Substitutions in a minibinder against a fungal N-terminal domain-containing protein

The target was a fungal N-terminal domain-containing protein from Eurotiales.

Target sequence: MDPVSAFGLVSGAFQIAQIALQTAQGLTTLRGKFENADLTIWSLIGEVRTIRSALIQLGDWAQFNANGSQPVFNDHDEGLNVALEGCSVIMDVLSREVASLVQGTEEGTVVGFRVRARAVWNEGIMKDHQDRLHAQVLALQLLLQACQW

Starting binder sequence: SLVRQLSQLVAQLRALQATHQRMYRASGGKDKSVRISLRLLAWLLRFFQRKLAEAEREARRTGRPLD

Co-folded model of the target and the binder:
Amino acid sequence: MDPVSAFGLVSGAFQIAQIALQTAQGLTTLRGKFENADLTIWSLIGEVRTIRSALIQLGDWAQFNANGSQPVFNDHDEGLNVALEGCSVIMDVLSREVASLVQGTEEGTVVGFRVRARAVWNEGIMKDHQDRLHAQVLALQLLLQACQW
Amino acid sequence: SLVRQLSQLVAQLRALQATHQRMYRASGGKDKSVRISLRLLAWLLRFFQRKLAEAEREARRTGRPLD
Repeated sequence: MDPVSAFGLVSGAFQIAQIALQTAQGLTTLRGKFENADLTIWSLIGEVRTIRSALIQLGDWAQFNANGSQPVFNDHDEGLNVALEGCSVIMDVLSREVASLVQGTEEGTVVGFRVRARAVWNEGIMKDHQDRLHAQVLALQLLLQACQW
Repeated sequence: SLVRQLSQLVAQLRALQATHQRMYRASGGKDKSVRISLRLLAWLLRFFQRKLAEAEREARRTGRPLD
């Protein structure tokens, strides 16, 4: 992989990691507004933080290997690109939903938030997000093992 | 041993692949994130299956146990 392509991978990984950070902050805000909040919020925060950590490690790996060793990096570029595409799809959907919920908790919208939250914070839908995140986290951890091989 | 560790990783990847295939079928083939995850798992399986074959070949060359 040439240095320009490596820069794109590094930049993409860190951009998604920033989205994950913002999403975790939004989930933490929501958790603080719901006394005895659903356990799914706690799990989502953990999974999103883990995705962020994995993306930072992948970005660091890509940056280090673009500057040093070419053969190992070339073997991994398909896996890295597919992983970033998967993270982008998952985080785009989740970040929009979390931002919408946070916006709905503004002063004077508490009653309206419960109605909107019931429509968006459906237990089944949020559990589906949790399952997709968890599956992605496991795949990323295995990709990190492949990168460190 | 390295052969044992790689065998366990491949088994984990196959289990994850099976889970994702069920999720994808349950969605009627419409879950984009699961489809992308299946592509990643396929790549990871190819990568680690190559490493397992290499480790098995090296173990036989040096006379070390495969387990």

All structures and binding outcomes below were predicted by computer, and none was measured.

1. L16G/L44K was predicted to be very harmful, so the starting design remained the running best. Binder L16, in helix 1, had rested on target L138, and binder L44, in helix 2, on target L142 and L143. The variant could not be placed reliably on the target, leaving no new contacts to inspect. Glycine removes a side chain and destabilizes helices, while lysine may have fitted poorly between the target leucines. Either could have been responsible.

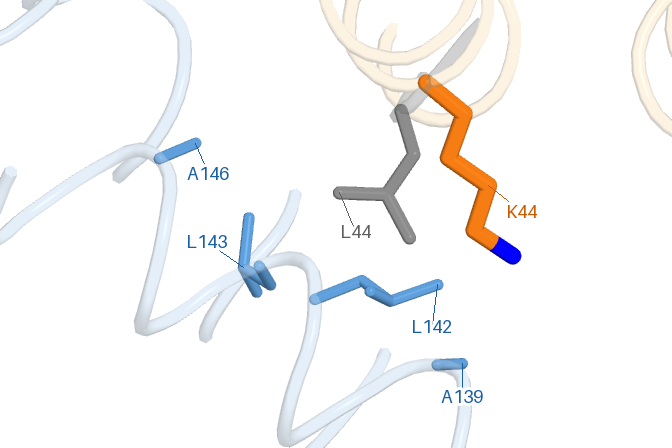
Binder L44→K beside target A139, L142, L143 and A146, with the old side chain gray, the new one orange and target residues blue. Dashes in these pictures mark polar contacts in a single prediction; the text follows the consensus of the predictions, so the two can differ.

2. L40S/K51R, both in helix 2, brought a large predicted loss and was dropped. Binder L40 had nestled against target G79, A83 and A139, and binder K51 had lain against target W149. No dependable model of the new complex emerged. Small residues such as glycine and alanine leave hollows that leucine can fill and serine cannot. That made L40→S a likelier cause than the conservative K51→R, though neither was tested alone.

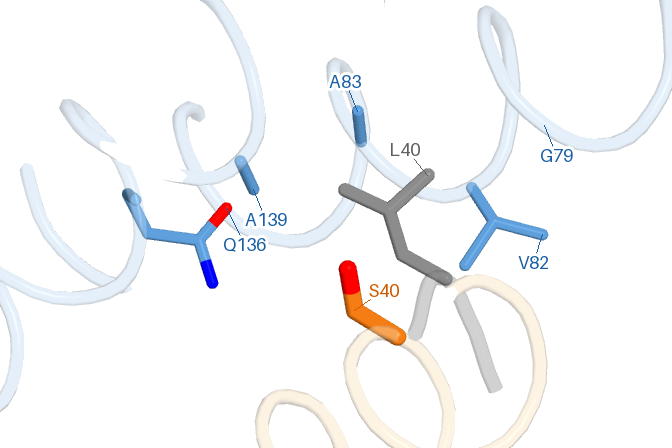
Binder L40→S among target G79, V82, A83, Q136 and A139.

3. D31S/F48L was expected to be a much weaker binder and was not kept. In the binder's loop, D31 had formed a salt bridge with target R132, whereas serine found no lasting partner. In helix 2, F48 had spanned target Q145, A146 and W149, but leucine reached only W149. Binder L2 and K51 also left that tryptophan, and binder S33 left target I90. Losing a charge pair and losing a broad aromatic surface may both have mattered.

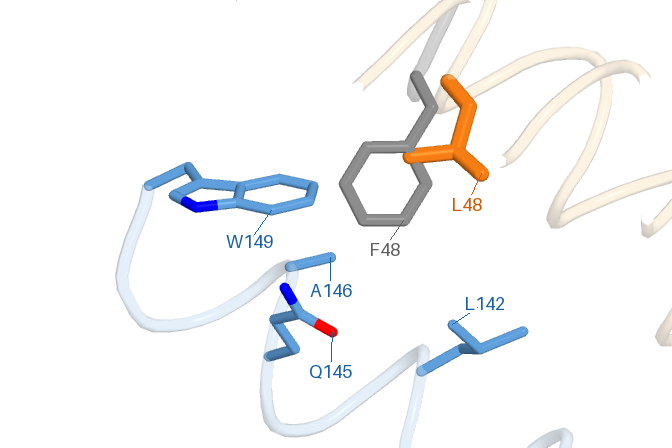
Binder F48→L with target L142, Q145, A146 and W149.

4. L9F/L16K, in helix 1, was predicted to diminish binding, and the running best stood. Binder position 9 stayed at the fringe of the interface with either side chain. At position 16, lysine only grazed target L138, where leucine had sat firmly. Contacts from binder I36 to target V82 and binder F48 to target Q145 also disappeared. Trading a nonpolar partner of target L138 for a charged one seemed the more probable cause.

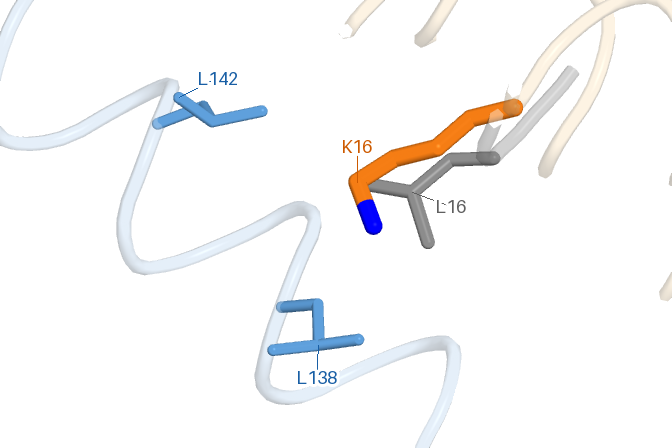
Binder L16→K near target L138 and L142.

5. With H20M/L40P, predicted binding fell steeply, and both substitutions were discarded. Binder H20, in helix 1, had touched target A135, while binder L40 had covered target G79, A83 and A139. The variant's position on the target was too uncertain to interpret. Proline lacks the backbone hydrogen that a helix needs for regular bonding, so it plausibly distorted helix 2. The methionine's share could not be judged.

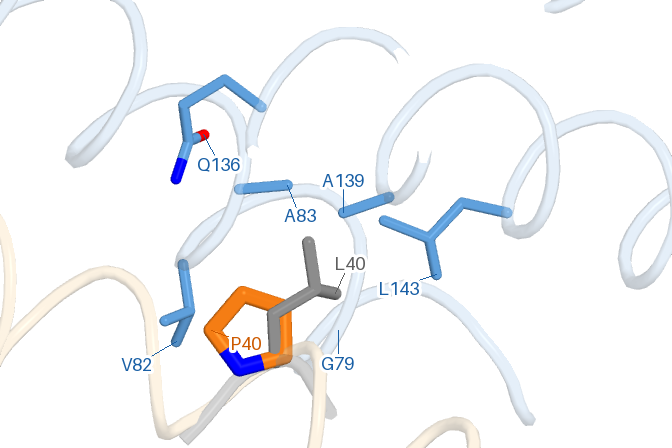
Binder L40→P facing target G79, V82, A83, Q136, A139 and L143.

6. L2A/S37Q gave a predicted gain and became the running best. In helix 2, binder S37 had hydrogen-bonded to target Q136. The longer glutamine also bonded there, lay against target A135 and Q136, and reached the backbone of target R132 with another hydrogen bond. This extra reach may have outweighed the contacts lost between binder position 2 and target W149 and between binder I36 and target V82, although the substitutions were not separated.

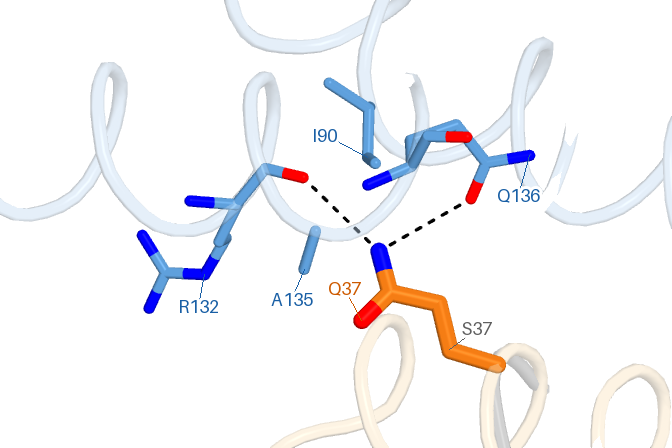
Binder S37→Q alongside target I90, R132, A135 and Q136.

7. S33→A was predicted to be harmless but no help, so the running best kept its serine. Near the beginning of binder helix 2, that serine had leaned on target I90. Alanine did the same and also met target R132. The hydroxyl group therefore appeared dispensable, with either small side chain fitting the space.

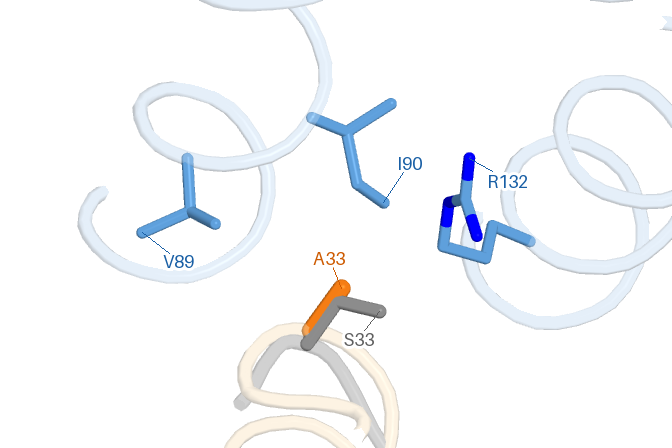
Binder S33→A next to target V89, I90 and R132.

8. H20→N was predicted to boost binding and joined L2A/S37Q in the running best. Histidine had pressed against target A135, which the smaller asparagine hardly reached. Elsewhere in helix 1, however, binder L16 gained target A139, and binder M23 gained target D131 and R132. Binder Q37 meanwhile lost its hydrogen bonds to target R132 and Q136 and its packing against A135. The benefit was probably indirect, with removal of the ring letting neighboring side chains settle onto the target.

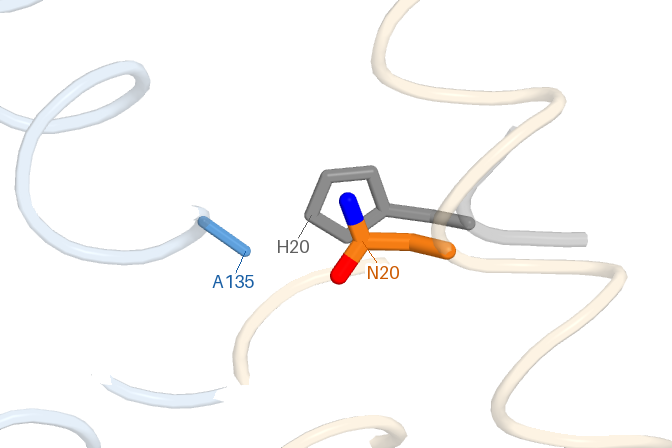
Binder H20→N opposite target A135.

9. R39P/R50D was predicted to be severely harmful and was set aside. Both binder arginines, in helix 2, had formed salt bridges, R39 with target E85 and R50 with target D75. These vanished, and proline merely brushed target V82, which R39 had covered. Some new packing elsewhere did not compensate. A disturbed helix, lost charge pairing and an aspartate near an acidic target residue were all possible causes.

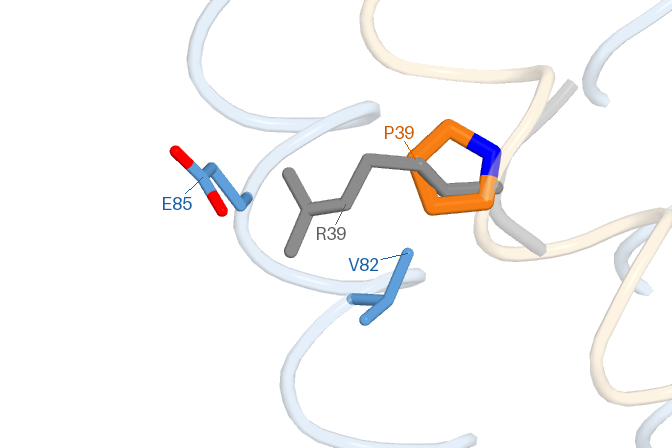
Binder R39→P with target V82 and E85.

10. L13R/L44F produced a predicted loss and went no further. In helix 1, binder L13 had rested against target L142, but arginine kept only a glancing contact. Binder F44 retained the leucine's partners, target L142 and L143, and added A139, while binder F48 lost target Q145. Other contacts appeared as well, so the pattern did not clearly explain the result. A bulky charge beside target L142, or crowding by the new ring, might have contributed.

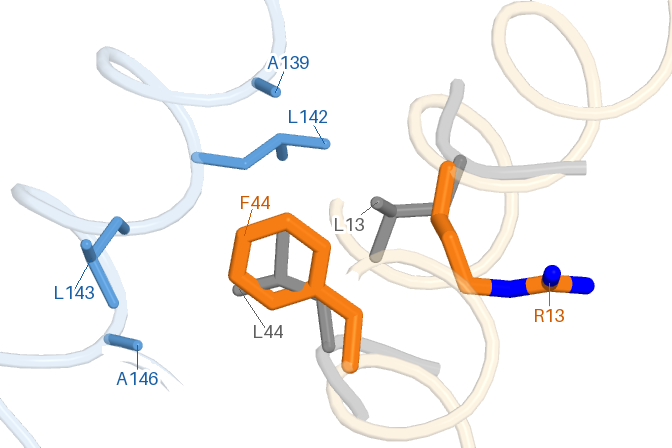
Binder L44→F and L13→R around target A139, L142, L143 and A146.

11. Q37L/R50A left predicted binding about the same and was not adopted. At binder position 37, leucine lay against target A135 and Q136, giving up glutamine's hydrogen bond to the A135 backbone. Alanine at position 50 removed the salt bridge to target D75, and binder L16 and M23 lost some packing. Unless opposing effects cancelled, neither polar interaction was essential. This pointed toward the proline in variant 9, without clearing the aspartate.

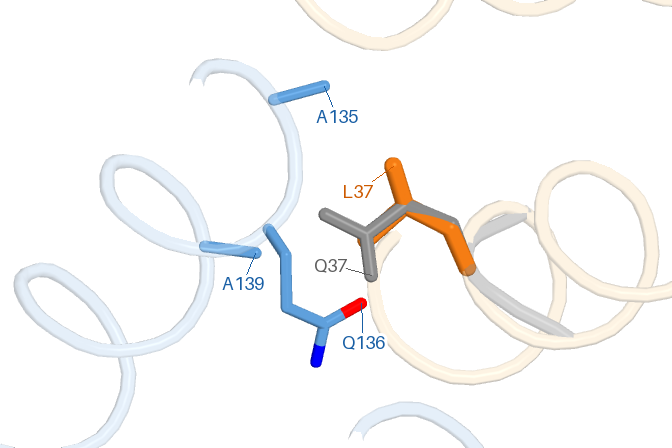
Binder Q37→L beside target A135, Q136 and A139.

12. K32M/L44E was predicted to be harmless, leaving the running best unchanged. In helix 2, methionine loosened the contact that binder K32 had made with target V89. Binder E44 still lay against target L142 and L143 and added a hydrogen bond to the L143 backbone, while binder Q37 regained its bonds to target R132 and Q136. Putting a charge beside leucines is usually costly, but the retained packing and added bonds may have offset that cost.

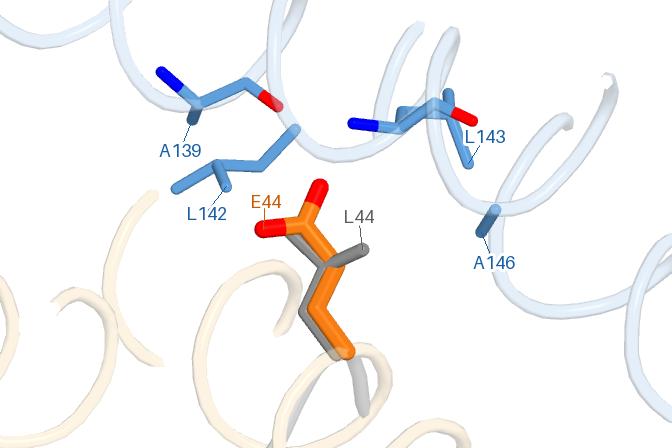
Binder L44→E among target A139, L142, L143 and A146.

13. Q5E/S7K made no appreciable difference to predicted binding and was not carried forward. Both positions lay in binder helix 1. Residue 5 skimmed target W149 as either glutamine or glutamate, and residue 7 had no persistent target contact before or after. The new charges were presumably too peripheral to matter.

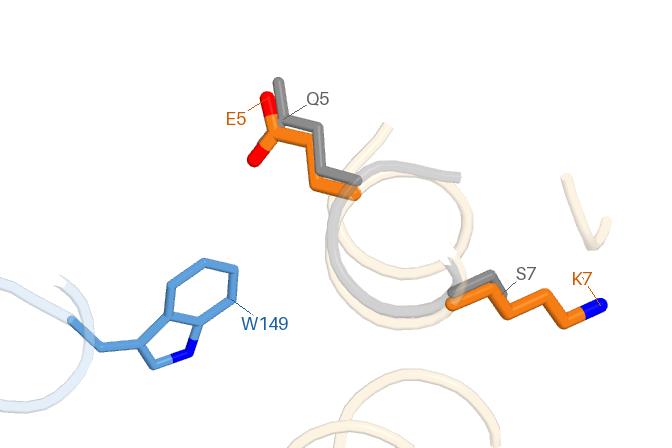
Binder Q5→E and S7→K, shown with target W149.

14. L13T/S33A was expected to be a stronger binder and became the running best. Threonine largely withdrew from target L142, the partner of binder L13. Binder A33 settled against target I90, which serine had only brushed in this background. Binder A2, L9 and D31 gained packing against target W149, Q145 and R132, respectively, while binder M23 and Q37 gave up some contact. Since S33→A had been neutral in variant 7, threonine may have helped by letting helix 1 shift, but that earlier test predated H20→N.

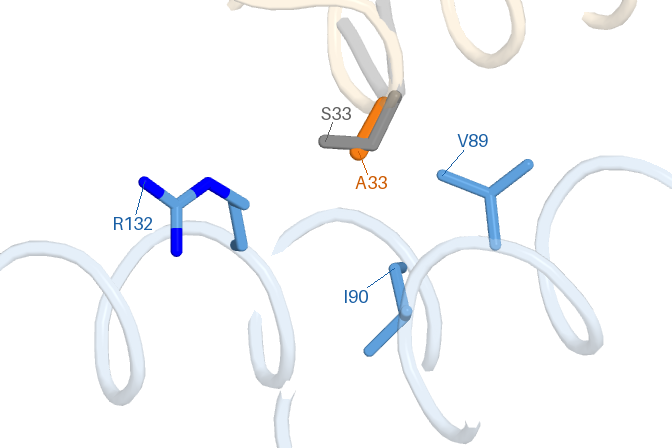
Binder S33→A facing target V89, I90 and R132.

15. F48→W was predicted to be neutral, and the running best retained phenylalanine. Binder F48 had covered target L142, Q145 and A146, and tryptophan exchanged L142 for W149. In turn, binder A2 and Q5 lost target W149, and binder L9 lost target Q145. The larger ring seemed to redistribute the packing without improving it.

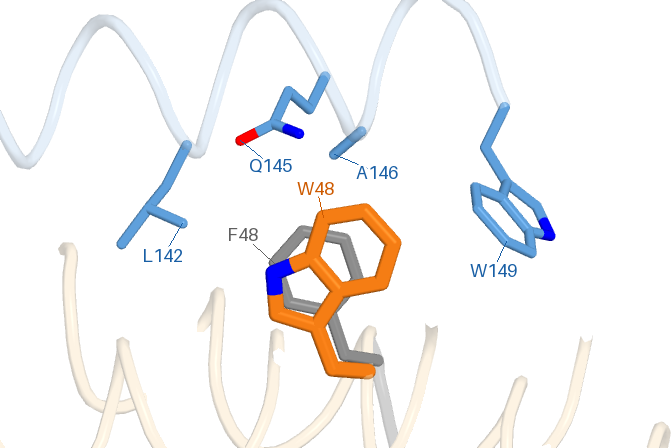
Binder F48→W near target L142, Q145, A146 and W149.

16. L44P/F48N was predicted to diminish binding sharply and was rejected. Proline at binder position 44 kept target L142 but lost L143. Asparagine at position 48 scarcely reached target A146, where phenylalanine had spread across L142, Q145 and A146. Binder A2 and Q5 also parted from target W149. A distorted helix 2 and the missing aromatic ring were both plausible causes.

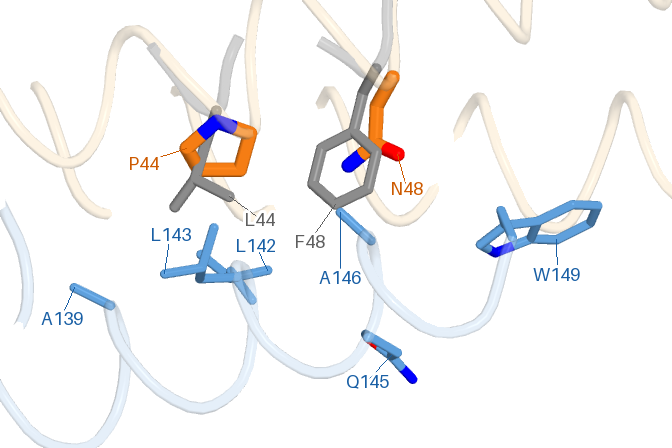
Binder L44→P and F48→N with target A139, L142, L143, Q145, A146 and W149.

The best design overall was variant 14, which carried L2A/L13T/H20N/S33A/S37Q and was expected to be a far stronger binder than the start.

Final binder sequence: SAVRQLSQLVAQTRALQATNQRMYRASGGKDKAVRIQLRLLAWLLRFFQRKLAEAEREARRTGRPLD

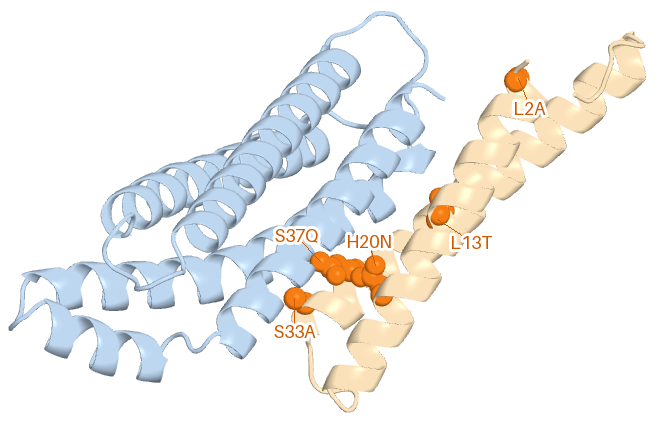
The whole final complex, with the target pale blue, the binder pale orange and side chains that differ from the start as orange spheres.

The predictions favored an unbroken binder helix 2 presenting large nonpolar side chains. Binder I36 covered target G86 and V89, L40 sat over target G79 and A83, and L44 met target L142 and L143. Binder W43 and F47, never varied, extended this surface toward target H76. Position 48 did best with an aromatic ring against target Q145 and A146. In helix 1, the favored designs kept leucine at position 16 against target L138. Salt bridges joined binder D31, R39, R46 and R50 to target R132, E85, E78 and D75, respectively, although the last appeared expendable.

Smaller side chains were favored in places: asparagine at binder position 20, and threonine at 13 together with alanine at 33. Position 37 accepted glutamine or leucine, both long enough to lie against target A135 and Q136. The predictions argued against proline in helix 2, serine at 40, glycine or lysine at 16, and loss of the ring at 48, though each came paired with another substitution. Position 44 called for caution, since the variant with glutamate held level while those with lysine, phenylalanine or proline were predicted to bind more weakly.